# Reading a nanobody interface on a Salmonella deaminase

The target is the reactive intermediate/imine deaminase of Salmonella. The site is a largely helical surface with adjoining loops, where charged side chains surround a few hydrophobic ones.

Target sequence: MNVIINSPDAPAAVGPYVQAVKANGFIFVSGCIPLEPETNTLCPGGIKEQTRRVMMNLQAVLNADGLKFSHIVKTTCFIRDMNEFPEFNEVYESFFNGQFPARSCIEVCRLPRDALVEIEAIVSQ

Starting nanobody: QVQLVESGGGLVQVGGSLRLSCVVSGSKFSRNPIGWYRQAPGKRREMVADIFGESTTIYAGSVKGRFTISRDNAKKTSYLQMNNVKPEDTGVYYCRLGADDPYWGQGTQVTVSS

Every structure here is a model, and every effect on binding is a computed judgment of that model's interface, not a measurement. Numbering is sequential along each chain, with no antibody scheme. Target residues are labelled as such, and all others belong to the nanobody.

At the start, D50 in CDR2 forms a salt bridge with target R52, F52 rests against target R52, V91, S94 and F95, and positions 54 to 58 run past target E90 and K48. CDR3 meets target Q59, K68, F69 and F95, while P33 in CDR1 touches target S94. Each design is made from, and compared with, the best so far, called the incumbent.

## CDR2 beside target K48 and E90

The first design combines R31->H in CDR1 with G53->R, S55->N and T57->E in CDR2. The bottom line is poorer predicted binding. R53 gains a salt bridge to target E93, but position 57 loses its backbone hydrogen bond to target K48, and F52 leaves target R52. H31 and N55 make little or no contact. The losses may outweigh the new charge pair.

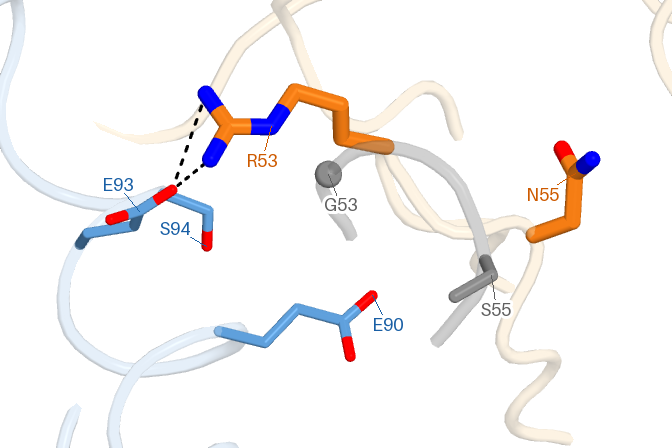
G53->R and S55->N near target E90, E93 and S94, with old side chains in gray, new ones in orange and target residues in blue. Throughout, dashed lines are the polar contacts of just the one model drawn; the text counts only contacts that most of the models share.

The predicted effect of T56->V with T57->A is detrimental. Valine has threonine's shape without its hydroxyl, so it still lies against target K48 and E90 but gives up the hydrogen bond to the latter, a plausible cost. A57 keeps the bond to target K48, which needs only the backbone.

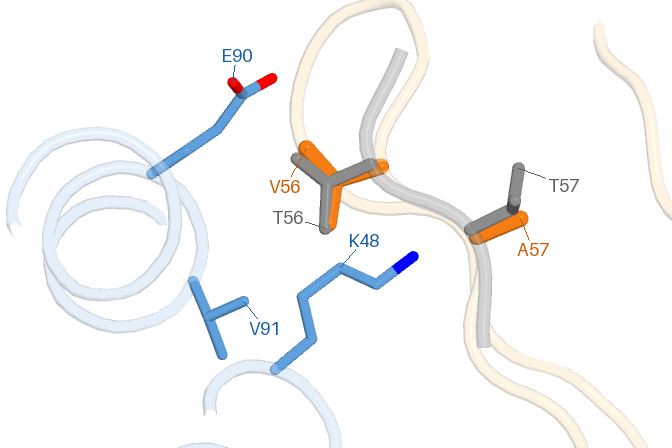
T56->V and T57->A beside target K48, E90 and V91.

## Across the CDR2 and CDR3 contacts

Making S55->T together with D100->T in CDR3 hurts predicted binding badly. S55 only grazes target E90, whereas D100 sits against target K68 and F69 and hydrogen-bonds to the latter's backbone. The variant cannot be placed reliably, so its contacts are unknown. Losing the carboxylate, a good partner for backbone NH groups, is the likelier cause.

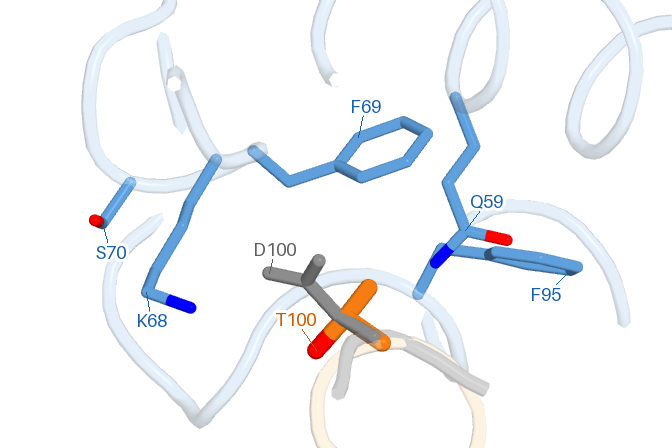
D100->T near target K68, F69 and S70.

For R31->Y, F52->R, S55->Y and, in CDR3, R96->L, the verdict is much poorer predicted binding. No dependable complex emerges. Arginine at 52 would replace a well-packed ring with a positive charge next to target R52. That could overwhelm any relief from removing the charge of R96, which lies near the same target residue.

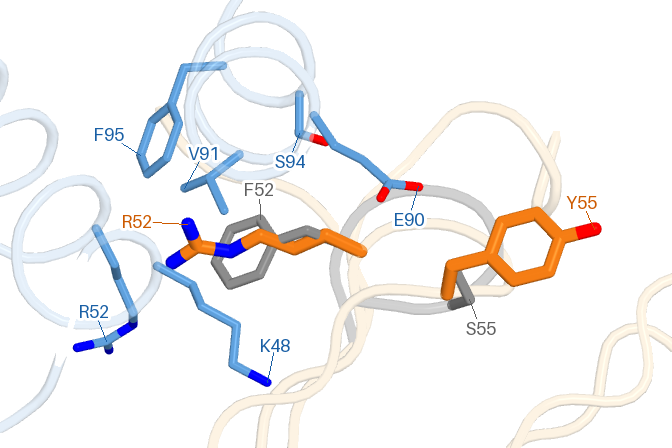
F52->R and S55->Y laid onto the incumbent's pose, with target R52, E90, V91 and F95.

The effect of T56->F with D100->N on predicted binding is strongly detrimental. The model finds no convincing placement. Phenylalanine may be too bulky for the spot by target K48 and E90, while asparagine keeps aspartate's shape but drops the charge beside target K68. Either could be responsible.

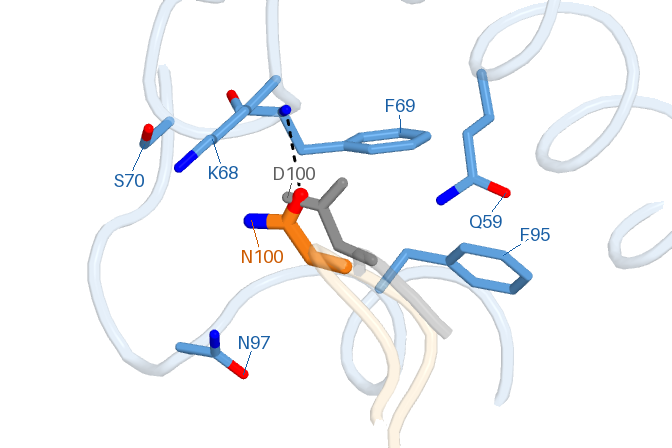
D100->N with target Q59, K68, F69 and S70.

The S55->L and D101->G pair is about neutral for predicted binding. L55 remains at the fringe of target E90. Glycine gives up the salt bridge to target K68, and the CDR3 contacts rearrange: R96, G98 and G101 now hydrogen-bond to target Q59, while A99 and D100 lose their bonds to target Q59 and F69, respectively. The exchanges seem to cancel, and the starting design remains the incumbent.

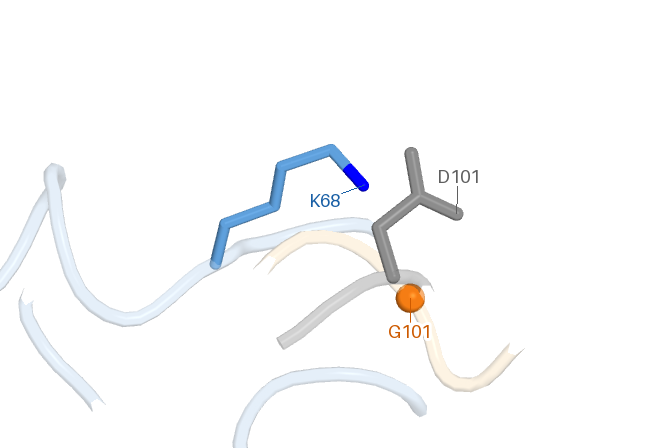
D101->G beside target K68.

With F52->Y and I58->N, both in CDR2, the bottom line is weaker predicted binding. In the incumbent, I58 lies along target K48, E49 and R52, whose charged tips sit on hydrocarbon stems. Both substitutions add polarity where nonpolar side chains pack, which may be costly, but the variant's position is too uncertain to confirm this.

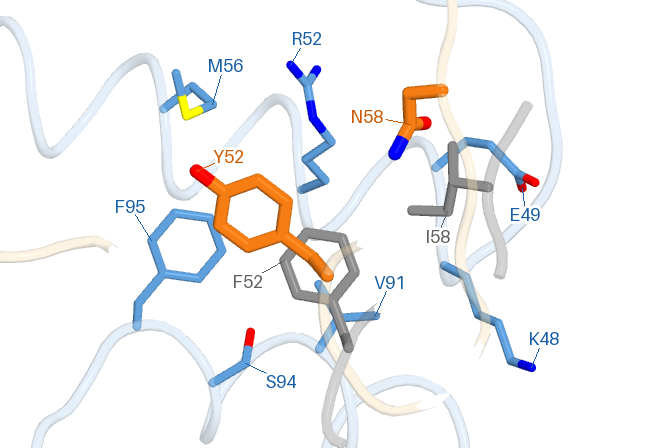
F52->Y and I58->N among target K48, E49, R52, V91 and F95.

The computed effect of N32->Y in CDR1 with R96->N, D100->E and D101->K is severely detrimental. There is no trustworthy pose to inspect. K101 would turn a salt bridge with target K68 into a meeting of like charges, making it a reasonable suspect among the four.

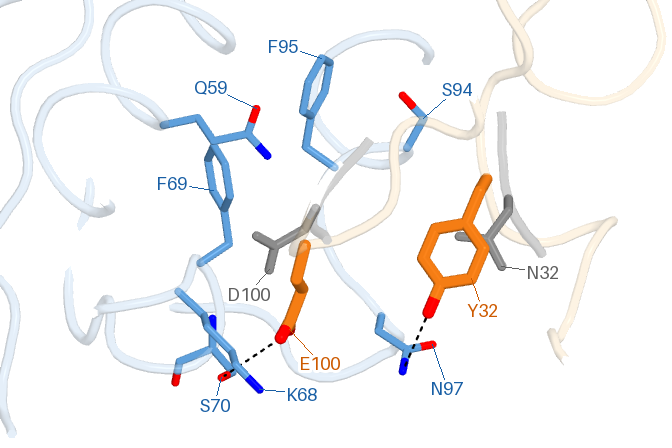
D100->E and N32->Y with target K68, F69, S70 and N97.

Combining G53->R, I58->W, A99->I and D100->E leaves predicted binding about level. R53 pairs with target E90 and E93, W58 hydrogen-bonds to the backbone of target K48, and E100 keeps the hold on target F69 while adding bonds to target S70. However, I99 loses the bond to target Q59, M47 and F52 leave target R52, and F52 also leaves target V91. The larger side chains apparently trade old contacts for new, and none is carried forward.

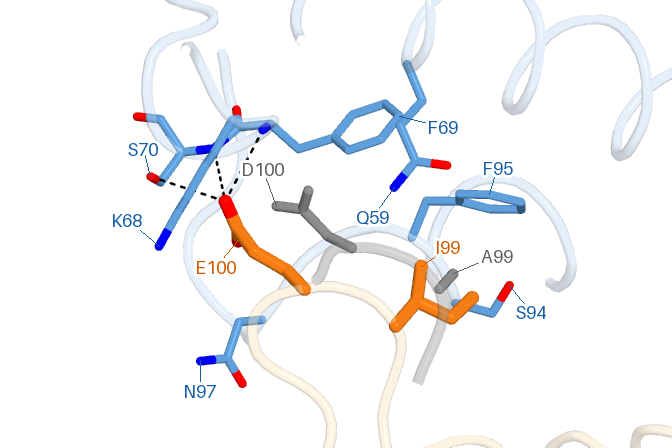
D100->E and A99->I near target Q59, K68, F69, S70 and F95.

## The CDR1 edge and neighboring CDR2

The verdict on R31->G with N32->L is improved predicted binding. Position 31 has no stable contact before or after, and position 32 just brushes target N97 in both models, so the contacts do not explain the gain. Both substitutions pass into the new incumbent.

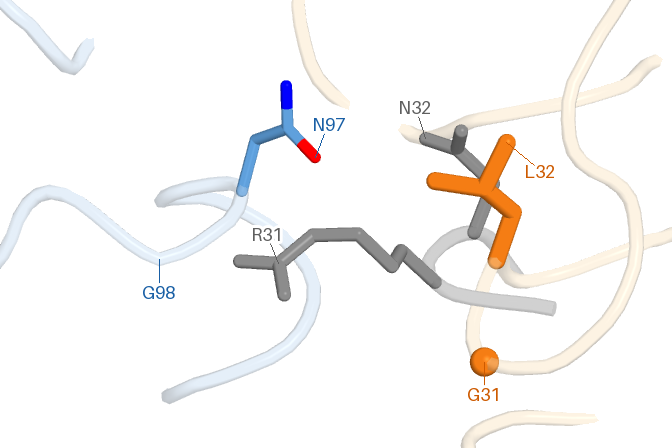
N32->L and R31->G near target N97 and G98.

The effect of P33->I with E54->S on modelled binding is unfavorable. I33 extends from target S94 to target F95, S54 settles against target E90, and CDR3 adds contacts with target F69 and S70. F52, however, loses its packing against target R52. That loss may matter, and added contacts alone are evidently a poor guide. The incumbent stays.

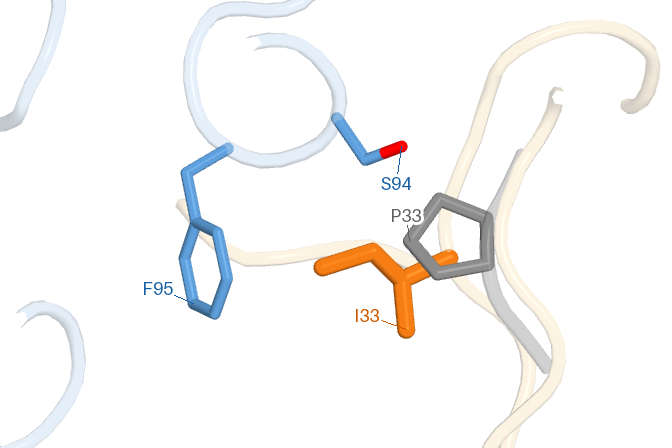
P33->I beside target S94 and F95.

Pairing P33->I with I58->V helps predicted binding. I33 again reaches the ring of target F95, a natural partner for a branched hydrocarbon. The smaller V58 keeps isoleucine's contacts, framework K64 gains a salt bridge to target E49, and D100 adds a bond to the backbone of target S70. Since I33 also appears in the previous design, the difference probably lies in keeping E54, introducing V58, or both. This becomes the incumbent.

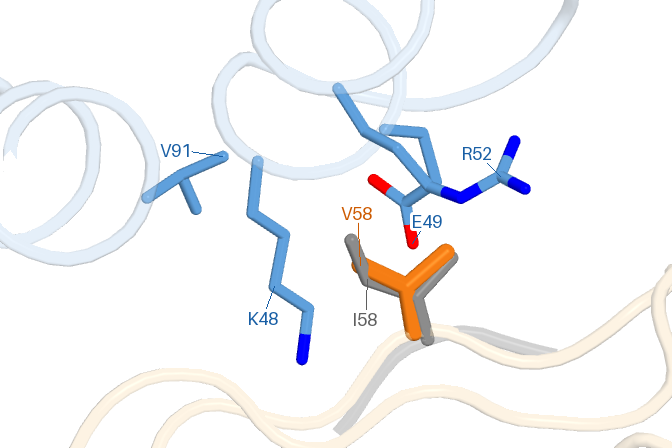
I58->V with target K48, E49, R52 and V91.

## The helical face, from target R52 to F95

For I33->T, T56->H, A99->V and D101->Y, the bottom line is far poorer predicted binding. The nanobody has no well-defined placement. T33 would offer target F95 less hydrophobic surface, H56 and V99 add bulk at existing contacts, and Y101 cannot form the salt bridge to target K68. Their shares cannot be separated.

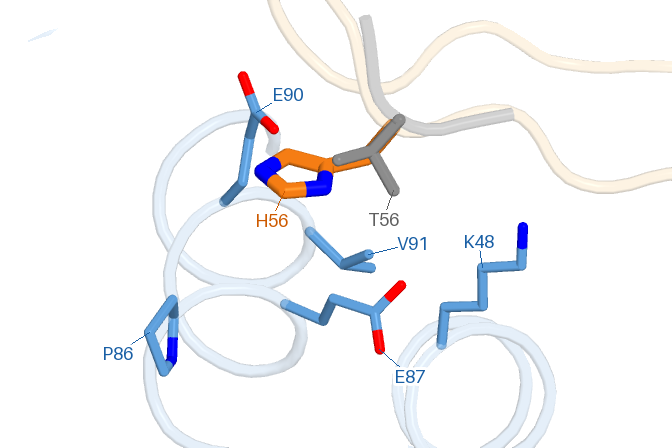
T56->H laid onto the incumbent's pose, near target K48, E87 and E90.

The predicted effect of I33->T, D50->Y, R96->Q and D101->E is strongly detrimental. Again the pose is unresolved. Tyrosine at 50 removes the acidic partner of target R52 and puts a large ring in its place. That is a plausible cause, though T33 is common to this design and the previous one.

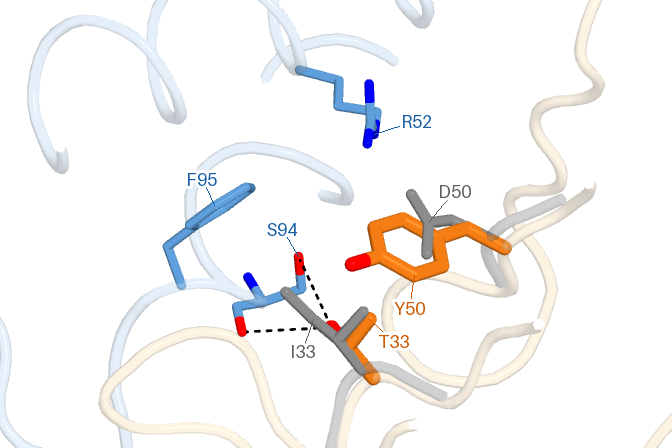
I33->T and D50->Y with target R52, S94 and F95.

The set E54->K, T56->V, T57->A and D101->E helps predicted binding. K54 keeps its backbone bond to target E90 and now packs against it, replacing a negative charge with a positive one on an acidic stretch. V56 reaches target E87, and the backbones of S55 and V56 both bond to target E90. A57 still holds target K48, and E101 preserves the salt bridge to target K68.

V56 and A57 fare worse as a pair in the starting design, so their companions or the changed background probably make the difference. All four substitutions join the incumbent.

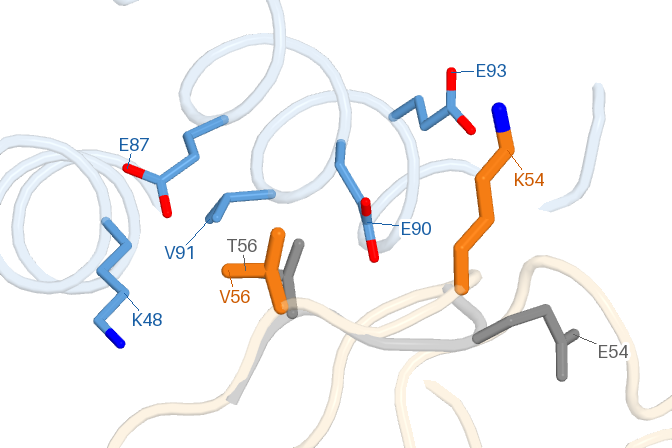
T56->V and E54->K beside target K48, E87, E90 and E93.

## CDR3 against target K68 to S70

The verdict on D100->H with E101->Y is much weaker predicted binding. H100 bonds to target N63 in place of the backbone of target F69 and S70. Y101 still touches target K68 but has no charge to pair with it, and F52 slips off target F95. Removing both acids seems to loosen this end of the interface.

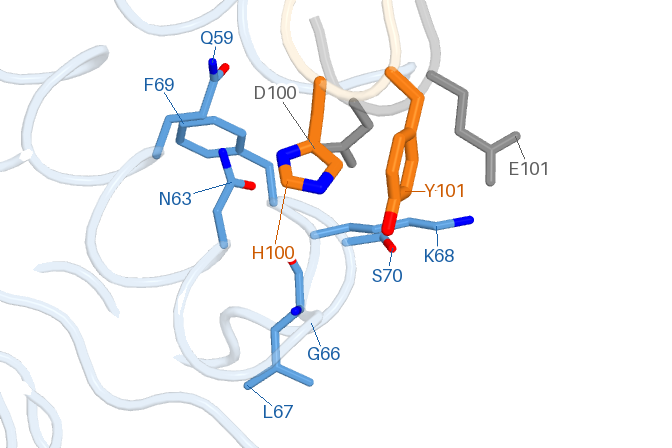
D100->H and E101->Y near target N63, K68, F69 and S70.

The effect of L32->Y with D100->W on predicted binding is detrimental. Y32 rests against target N97, as leucine does. W100 spreads across target Q59, L62, L67, K68 and F69 but loses aspartate's hydrogen bonds, while F52 parts from target E90 and F95. Broad packing apparently fails to replace precise polar contacts.

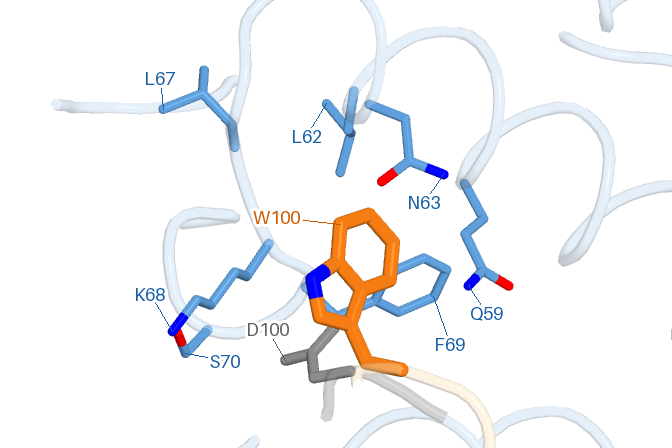
D100->W among target Q59, L62, L67, K68 and F69.

## The whole interface

The best design carries R31->G, N32->L, P33->I, E54->K, T56->V, T57->A, I58->V and D101->E, and is predicted to bind far better than the start.

Final nanobody: QVQLVESGGGLVQVGGSLRLSCVVSGSKFSGLIIGWYRQAPGKRREMVADIFGKSVAVYAGSVKGRFTISRDNAKKTSYLQMNNVKPEDTGVYYCRLGADEPYWGQGTQVTVSS

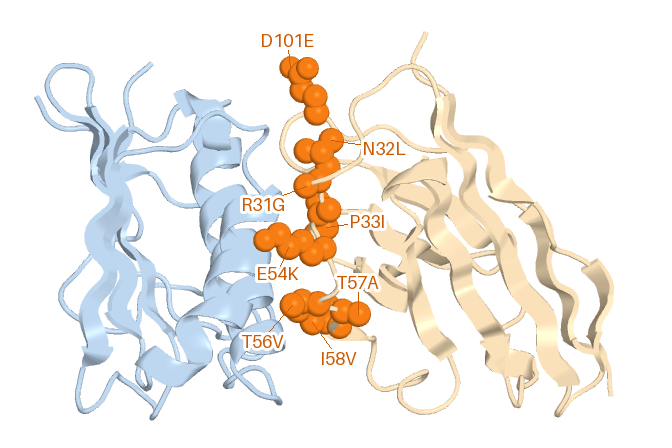
The final complex, with the target in pale blue, the nanobody in pale orange and side chains that differ from the start as orange spheres.

The predictions favor a center in which D50 pairs with target R52 and F52 lies across target V91, S94 and F95. Around it they favor modest nonpolar side chains: I33 and A99 at target F95, and V58 along target K48 and E49, with K64 supplying a salt bridge nearby. CDR2 holds target E90 and K48 largely through its backbone, with K54, V56 and A57 favored as a group alongside E101. G31 and L32 are also favored together, for reasons the contacts leave open.

In CDR3, the models prefer an acid at 100 facing the backbone of target F69 and S70. Either acid at 101 suits target K68, although glycine is tolerated in one rearranged loop. The things to avoid, all inferred from combined substitutions, are losing the acid at 50 or 100, adding polarity at 52, placing a ring at 56, and putting lysine or tyrosine at 101.